Antibody replacements against the Wadjet protein JetD

The target is the Wadjet protein JetD C-terminal domain-containing protein from a Gammaproteobacteria bacterium.

Target sequence: MIKLTYWGDIDADGFFILNEVRKYAPAITSFMMDRAVLELYQSPMVMENHTLALKELTLLTEQEYELYKSLNTGLFSGNRLEQEKIPLQYVQTQLRQWICETQ

Starting antibody Fv, numbered sequentially along each chain: VH: EVQLVESGGGLVQPGRSLRLSCAASGFTLSSYAVHWVRQAPGKGLEWVSGIYAGGGNTDYADSVKGRFTISRDNAKNSLYLQMNSLRAEDTALYYCAKTDVGSSRKFTLSYYWGQGTLVTVSS VL: DIQMTQSPSSLSASVGDRVTITCRASQSIGDYLNWFQHKPGKAPKLLIYGASNLASGVPSRFSGSGSGTDFTLTISSLQPEDFATYYCQQFNPNRPWTFGQGTKLEIK

Modelled complex:
């Protein structure tokens, strides 16, 4: 069985895309789109598209939805973390862990 | 139950220092953005400083930059405001506050405030 | 920083009156605006969040409207417990919180 994971920017659009992909790949997981990553890499976060309006995004997990909901409330120093702003060494460590866990 | 309790206020001479504390219970302080807001006698509310979740990023009102330092002690679940070079205009009731968006998928917003601690800067 | 200007600074009204308080932001804040009620000796109480959403436990006589730079708080039929000072607050995540100067609502 092929194991799929989605890695996007941590922002409202990234979670929207994850929700839409899950309509076709219900078992797909998210990769490095969690609170731990944001807490480590707040400095390179930026602010885009300011709105309090929430989409239902019923296919997100509770943890994914909690992060989506909190992006625009000032919990972190921005509302968007671009994938490219995460140090390569950290990405490599997390990817190795994911490979080990899915085998 | 979420609670915020401020302490450390008092009477202090201009140019001196004072440290305020905010003890949090019912939630993990480092998981939320937490703020200091003050109200001078006969005046409105003024935001003073905030500290963001996790990483310890901070921000300050222009009126206090360079004189005040916000910090957090995760082991004690407490927020601090170190106030140096105090001035008469720093006389105020100081609150700590946090924003809560609730745990449900329905968006709600609420704020938790402490009771405030009074700082009087006077010769 | 974003400046928040309330109007009027104070007003007198009678129980049963309709009251309108306005708030203007110096630049667009979208819908990132709260209204608070503040009584002496108590912590501020959230009335309206996100410009127009009624906070939990707040009576339906309170309502808010506006977006961008111009916002309004309305009390449709003033009650004795509504005499207080009212503050608007912007909370755009990019910016420090900023409060309006307050509107003191007094009994006539």
């Amino acid at each position: 069985m092929i194991k799929l994971t989605y890695w996007g920017d941590i922002d409202a659009d990234g979670f929207f895309i994850l929700n839409e992909v899950r309509k076709y790949a219900p078992a797909i997981t998210s990769f490095m789109m969690d609170r731990a990553v944001l807490e480590l890499y707040q400095s390179p976060m930026v602010m885009e598209n300011h709105t309090l309006a929430l989409k239902e995004l019923t296919l997100l997990t509770e943890q994914e939805y909690e992060l989506y909901k909190s992006l625009n409330t000032g919990l972190f120093s921005g509302n968007r973390l671009e994938q490219e702003k995460i140090p390569l060494q950290y990405v490599q460590t997390q990817l190795r862990q994911w490979i080990c866990e899915t085998q | 139950e979420v609670q915020l309790v401020e302490s450390g206020g008092g009477l202090v001479q201009p140019g001196r220092s004072l440290r305020l504390s905010c003890a949090a219970s019912g939630f993990t302080l480092s998981s939320y953005a937490v703020h200091w807001v003050r109200q001078a006698p006969g005046k409105g509310l003024e935001w003073v400083s905030g500290i963001y979740a996790g990483g310890g990023n901070t921000d300050y009102a222009d009126s206090v930059k360079g004189r005040f330092t916000i910090s957090r002690d995760n082991a004690k679940n407490s927020l601090y405001l170190q106030m140096n070079s105090l001035r008469a205009e720093d006389t105020a009731l100081y609150y700590c506050a946090k924003t809560d968006v609730g745990s449900s998928r329905k968006f709600t917003l609420s704020y938790y405030w402490g009771q405030g601690t009074l700082v009087t800067v006077s010769s | 920083d974003i400046q928040m200007t309330q109007s009027p600074s104070s007003l007198s009204a009678s129980v049963g009156d309709r009251v309108t308080i306005t708030c203007r932001a110096s630049q667009s804040i979208g819908d990132y605006l709260n209204w608070f009620q503040h009584k002496p000796g108590k912590a501020p109480k959230l009335l309206i969040y996100g410009a127009s959403n009624l906070a939990s436990g707040v009576p339906s006589r309170f309502s808010g409207s506006g977006s961008g730079t111009d916002f309004t708080l309305t009390i449709s039929s003033l009650q004795p417990e509504d005499f207080a000072t009212y503050y608007c607050q912007q909370f755009n995540p990019n910016r420090p919180w900023t409060f309006g100067q307050g509107t003191k609502l007094e009994i006539k």

Nothing here is measured: every structure and every effect on binding is a model's prediction.

1. Problem: VH Phe107 in CDR-H3 rests on target Leu52, Leu54 and Thr73, and VL Asn94 in CDR-L3 on target Met47. What do VH F107W and VL N94D do? Solution: The mutant is predicted to bind more weakly than the starting design, which remains the reference. Its position on the target is uncertain. A larger ring may crowd the leucines, or a charge may suit methionine poorly.

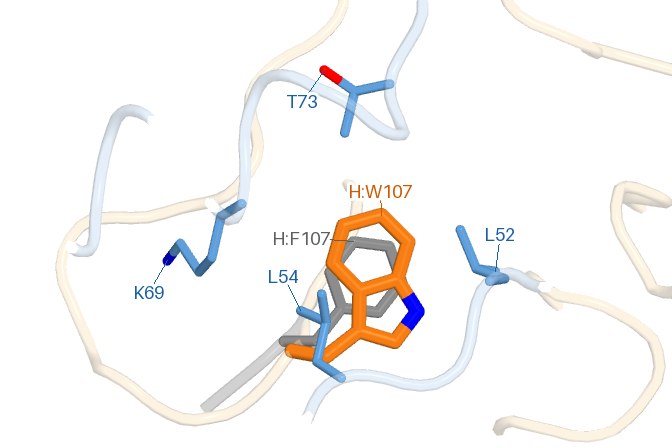
VH F107W beside target Leu52, Leu54, Lys69 and Thr73, with the old side chain gray, the new one orange and target residues blue. Here and below, any dashes link polar atoms that lie close in one sampled model; the text follows the consensus of the predictions, so the two can differ.

2. Problem: The VH Ser31 backbone hydrogen-bonds to target Arg35. VH Ala53 lies against target Leu75 and Phe76, its backbone bonding to Gln42 and Leu75, while VH Gly54 grazes target Glu39 and Gln42. How do VH S31L, A53S, G54Q and F107W fare together? Solution: Predicted binding is much weaker. The mutant cannot be placed reliably, so contacts offer no explanation. VH Trp107 recurs from mutant 1 but is never tested alone.

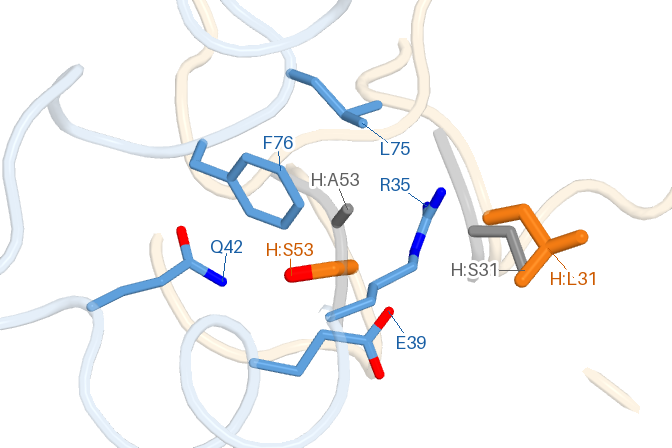
VH A53S and S31L overlaid on the reference pose, with target Arg35, Glu39, Gln42, Leu75 and Phe76.

3. Problem: VH Tyr52 covers target Phe76 and Ser77. VH Val101 touches target Lys69 and Thr73 and bonds to Lys69 through its backbone. What follows from VH Y52T and V101D? Solution: The pair is predicted to be very damaging, with no dependable placement. Threonine gives up the aromatic surface, and aspartate may pay more for burial than it gains from the nearby lysine.

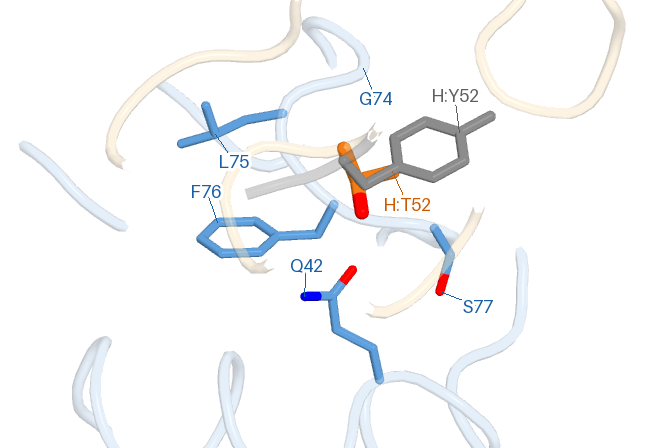
VH Y52T overlaid on the reference pose, with target Gln42, Gly74, Leu75, Phe76 and Ser77.

4. Problem: VH Gly54 brushes target Glu39 and Gln42, and VH Ser103 brushes target Glu66 and Lys69. What is the effect of VH G54R and S103E? Solution: The mutant is far inferior by the score, and its binding mode is unresolved. Each new charge has an opposite charge nearby, but proximity alone apparently does not secure a useful salt bridge.

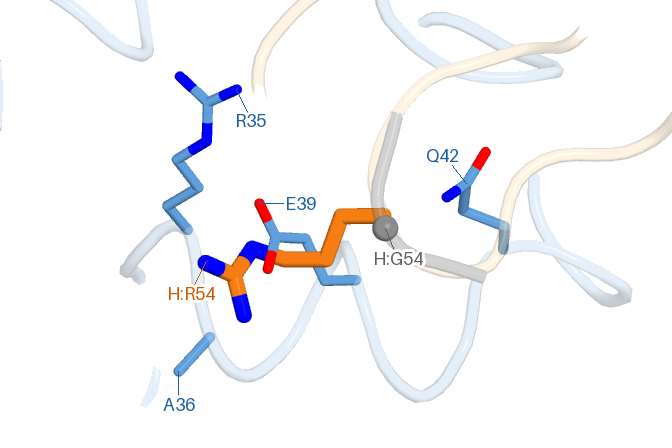
VH G54R overlaid on the reference pose, with target Arg35, Ala36, Glu39 and Gln42.

5. Problem: VH Ala33 touches target Leu75, and the VH Gly102 backbone bonds to target Lys69. VH Arg105 lies along target Tyr65, pairs with Glu62 and bonds to the Leu57 and Leu60 backbone. VL Tyr32 contacts target His50, Thr51, Leu52 and Asn72. What about VH A33F, G102E and R105S with VL Y32P? Solution: The mutant is predicted to bind much more weakly and has no trustworthy pose. Serine and proline probably cannot supply the hydrogen bonds of the longer side chains they replace.

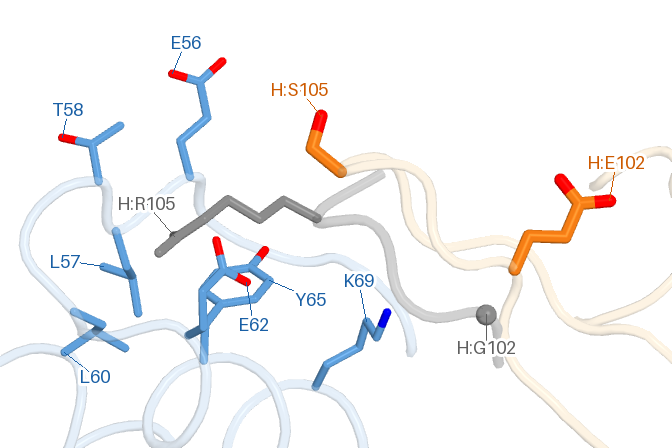
VH R105S and G102E overlaid on the reference pose, with target Glu56, Leu57, Thr58, Leu60, Glu62, Tyr65 and Lys69.

6. Problem: The VH Ser104 backbone bonds to target Lys69, and VL Tyr32 bonds to the backbone of target Thr51 and Asn72. How does the reference respond to VH Y52S, S104W and R105Y with VL Y32W? Solution: Predicted binding is far weaker, and the docking is uncertain. The new rings may not make up for losing the VH Arg105 salt bridge and the VH Tyr52 packing.

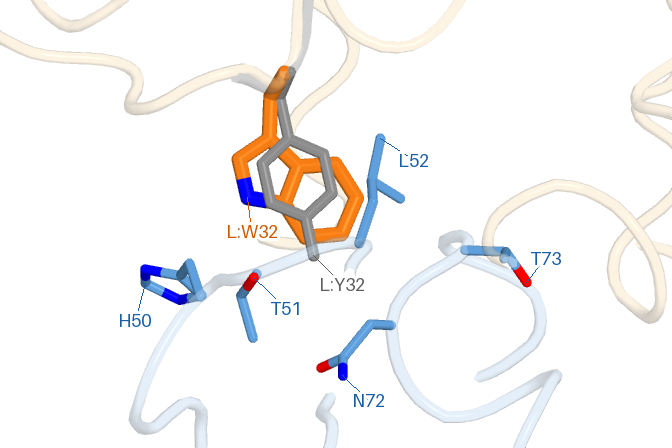
VL Y32W overlaid on the reference pose, with target His50, Thr51, Leu52, Asn72 and Thr73.

7. Problem: VH Gly55 skims target Glu39 and Gln42, near VH Ala53 on target Leu75. VL Asp31, like VH Phe107, touches target Leu52. What comes of VH A53Q, G55S and F107M with VL D31M? Solution: The set is predicted to be highly damaging. Without a reliable pose, a distorted CDR-H2 turn and the loss of the VH Phe107 ring are only possibilities.

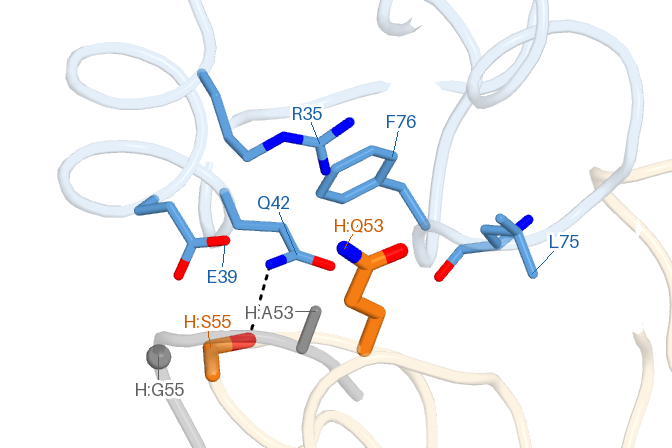
VH A53Q and G55S with target Arg35, Glu39, Gln42, Leu75 and Phe76.

8. Problem: In CDR-L3, VL Phe91 touches target Leu52, VL Pro93 touches target Met47 and Asn72, and VL Asn92 has no lasting contact. What happens with VL F91L, N92W and P93G plus VH A33I? Solution: By the score this mutant is far inferior, and it finds no settled position. CDR-L3 may change shape, or isoleucine may be too bulky where VH Ala33 meets target Leu75.

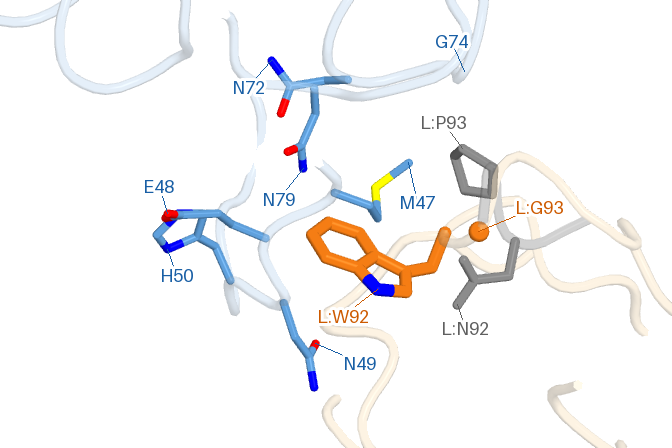
VL N92W and P93G with target Met47, Glu48, Asn49, His50, Asn72, Gly74 and Asn79.

9. Problem: VH Tyr32 leans on target Leu75, and VL Asp31 on target Leu52. What do VH Y32I and VL D31N bring? Solution: They are predicted to be tolerated, with binding about unchanged, and are not carried forward. Both contacts persist, and VL Asn31 adds a hydrogen bond to the target Leu52 backbone. Neither the ring nor the charge seems essential.

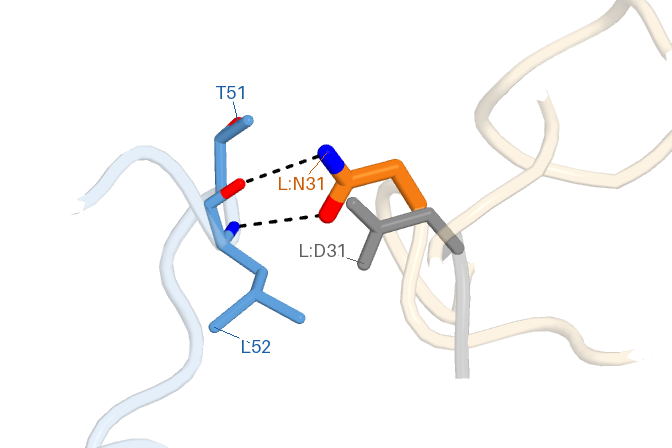
VL D31N with target Thr51 and Leu52.

10. Problem: VH Gly54 hardly reaches the target, VH Val101 meets target Lys69 and Thr73, and VL Pro93 and Asn94 touch target Met47. How do VH G54Y and V101I with VL P93R and N94P perform? Solution: The mutant is predicted to bind much more tightly and becomes the reference. VH Tyr54 spreads over target Arg35, Leu38, Glu39 and Phe76, while VH Ile101 also reaches target Ser70 and Leu75. VH Ser30 and Ser31 gain hydrogen bonds to target Arg35, though VH Tyr32 leaves target Leu75 and VH Asn57 loses its bond to target Ser77. The new VL residues make little contact. The added VH packing is the likeliest cause, although no replacement is isolated.

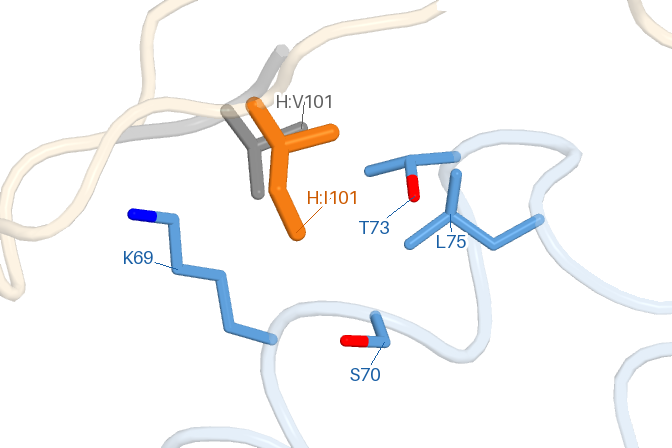
VH V101I with target Lys69, Ser70, Thr73 and Leu75.

11. Problem: VH Ala53 still sits against target Leu75 and Phe76, and VL Asn92 now grazes target Met47. What results from VH A53R and VL N92S? Solution: Predicted binding is much weaker. VH Arg53 gains a salt bridge to target Glu66 and a hydrogen bond to Ser70, and VL Ser92 still grazes Met47. However, VH Ser30 and Ser31 lose their bonds to target Arg35, and VH Tyr54 leaves target Leu38. Accommodating arginine may cost the neighbors more than it earns.

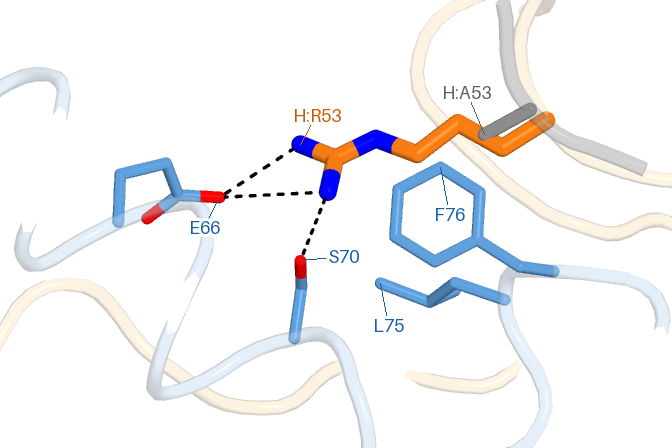
VH A53R with target Glu66, Ser70, Leu75 and Phe76.

12. Problem: VH Asn57 touches target Gln42 and hydrogen-bonds to Ser43, while VH Thr108 has no stable contact. What changes with VH N57L and T108E? Solution: The pair is predicted to be advantageous and joins the reference. VH Leu57 lies against target Gln42 and Ser43, and VH Glu108 stays clear. VH Tyr32 regains target Leu75, VH Arg105 bonds to the target Glu56 backbone, and VH Leu109 meets target Thr73. Packing may serve better than an exposed hydrogen bond, or VH Glu108 may help indirectly.

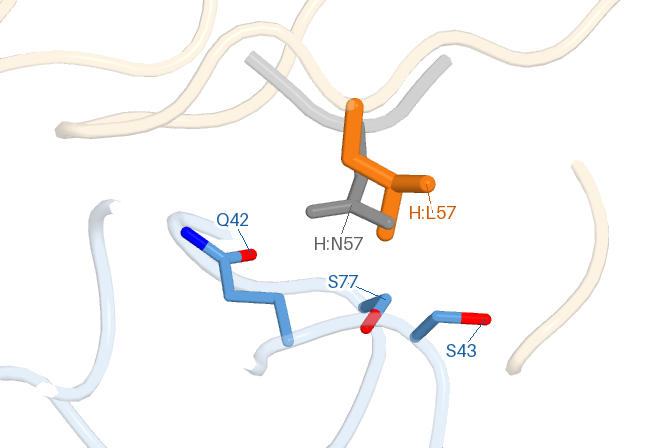
VH N57L with target Gln42, Ser43 and Ser77.

13. Problem: VH Arg105 now bonds to the target Glu56 backbone and holds Tyr65, while VH Ala53 stays on target Leu75 and Phe76. How do VH A53M and R105H compare? Solution: This mutant is predicted to bind far more weakly. VH Met53 keeps alanine's contacts, but VH His105 has no lasting ones, probably for lack of reach. VH Tyr32 and Tyr52 also lose target Leu75, and VH Tyr54 loses target Glu39, perhaps displaced by methionine.

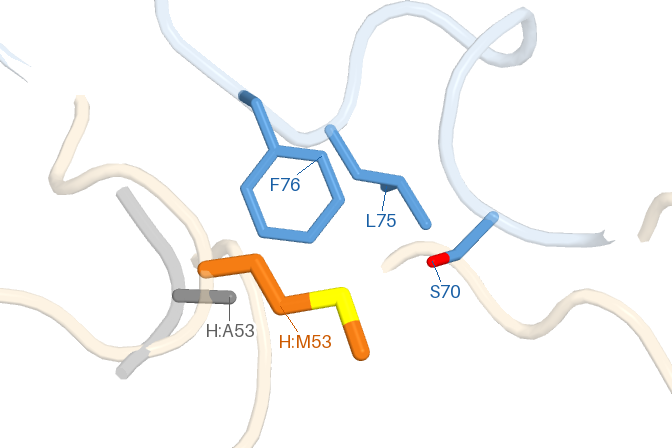
VH A53M with target Ser70, Leu75 and Phe76.

14. Problem: VL Tyr32 now contacts target Met47 and Leu52 and hydrogen-bonds to Asn72 and Asn79, while VH Val34 makes no regular contact. Where do VL Y32R and VH V34I lead? Solution: Predicted binding is stronger, and the mutant becomes the reference. VL Arg32 keeps the Met47 and Leu52 packing and the Asn72 bond, trading Asn79 for the target Glu48 backbone. VH Phe107 gains target Thr73. A flexible hydrogen-bond donor may suit this loop, although VH Ile34, still out of contact, could contribute indirectly.

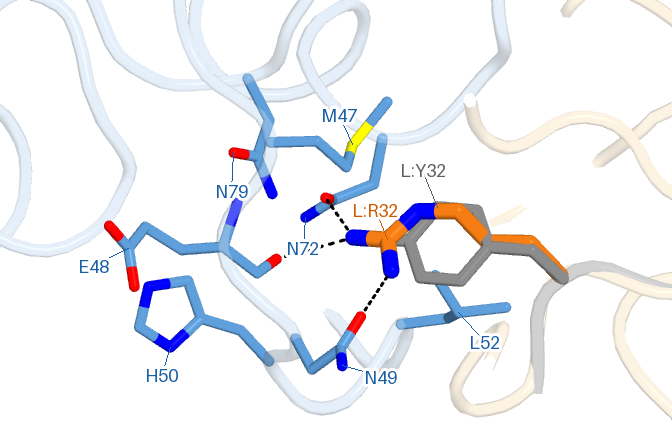
VL Y32R with target Met47, Glu48, Asn49, His50, Leu52, Asn72 and Asn79.

15. Problem: VL Arg32 links target Glu48 and Asn72, and VH Ala33 touches target Leu75. What do VL R32W and VH A33Y do? Solution: The mutant is far inferior by the score and cannot be docked with certainty. Tryptophan probably cannot reproduce the hydrogen bonds of arginine or tyrosine. Every larger residue tried at VH 33 also accompanies a steep decline, suggesting little room there.

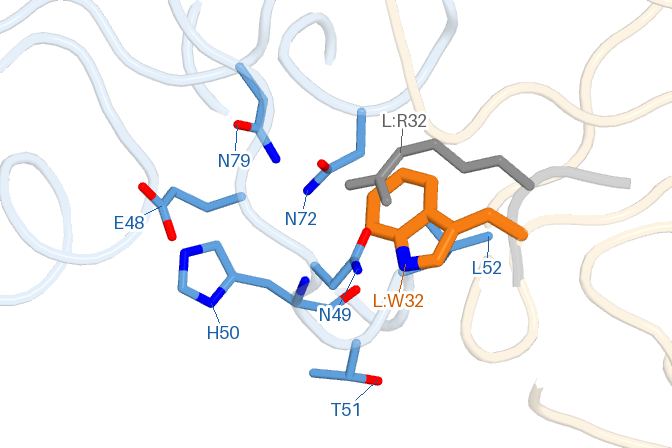
VL R32W overlaid on the reference pose, with target Glu48, Asn49, His50, Thr51, Leu52, Asn72 and Asn79.

16. Problem: VH Ser31 hydrogen-bonds to target Arg35, and VH Ile101 nestles among target Lys69, Ser70, Thr73 and Leu75. What is the effect of VH S31I and I101G? Solution: They are predicted to be very damaging. VH Ile31 only brushes target Leu75, and VH Gly101 only skims target Lys69 and Thr73. CDR-H2 loses packing on target Leu38, Leu75 and Phe76. New bonds from VL Asp31 and Arg32 to the target backbone apparently cannot offset the vacated space and lost bonds.

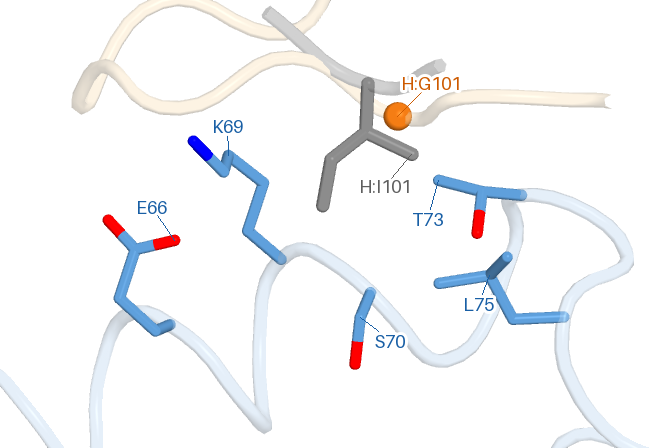
VH I101G with target Glu66, Lys69, Ser70, Thr73 and Leu75.

17. Problem: VH Gly55 lightly touches target Leu38, Glu39 and Gln42, and VH Ile101 reaches target Ser70 and Leu75. How do VH G55R and I101V fare? Solution: Predicted binding is much weaker. VH Arg55 rests on target Gln42, VH Val101 falls short of target Ser70 and Leu75, and the antibody shifts. Some contacts form, but VH Ser31, Tyr52 and Ala53 lose target Arg35, Leu75 and Phe76, respectively. This fits a useful role for isoleucine's extra carbon, though losing the glycine may matter too.

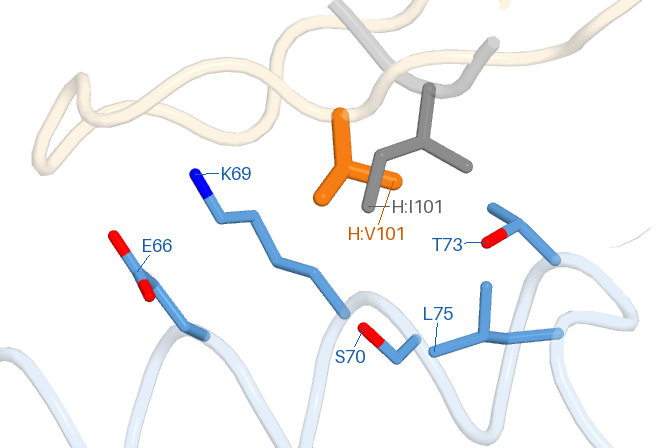
VH I101V with target Glu66, Lys69, Ser70, Thr73 and Leu75.

The best design is mutant 14, which is predicted to bind much more tightly than the start. It carries VH V34I, G54Y, N57L, V101I and T108E with VL Y32R, P93R and N94P.

Final sequence: VH: EVQLVESGGGLVQPGRSLRLSCAASGFTLSSYAIHWVRQAPGKGLEWVSGIYAYGGLTDYADSVKGRFTISRDNAKNSLYLQMNSLRAEDTALYYCAKTDIGSSRKFELSYYWGQGTLVTVSS VL: DIQMTQSPSSLSASVGDRVTITCRASQSIGDRLNWFQHKPGKAPKLLIYGASNLASGVPSRFSGSGSGTDFTLTISSLQPEDFATYYCQQFNRPRPWTFGQGTKLEIK

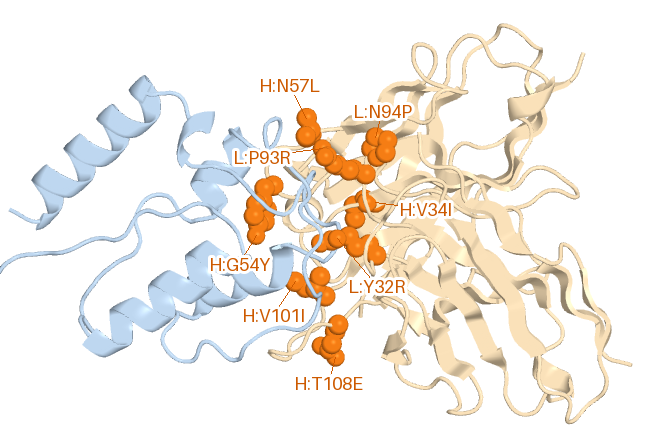
The whole final complex, with the target pale blue, the binder pale orange and side chains that differ from the start as orange spheres.

Every mutant combines replacements, so preferences at single positions are inferences. The predictions favor close packing around target Leu75 and Phe76, with small alanines at VH 33 and 53, tyrosine at VH 52 and isoleucine at VH 101. They favor an aromatic VH 54 across target Arg35 to Glu39, serines at VH 30 and 31 bonding to Arg35, and leucine at VH 57 against target Gln42 and Ser43.

In CDR-H3, they favor keeping the backbone bonds to target Lys69, a long arginine at VH 105 reaching target Tyr65 and the backbone around Leu57, and phenylalanine at VH 107 on target Leu52, Leu54 and Thr73. At VL 32 they favor a side chain that both packs and donates hydrogen bonds, as arginine does among target Met47, Glu48 and Asn72.

The predictions argue against enlarging VH 33, 53 or 55, shrinking VH 52 or 101, replacing VH Arg105, and putting tryptophan at VH 107 or VL 32. They also discourage adding a charge merely because an opposite one lies nearby, since even a modelled salt bridge may not repay the neighboring contacts lost.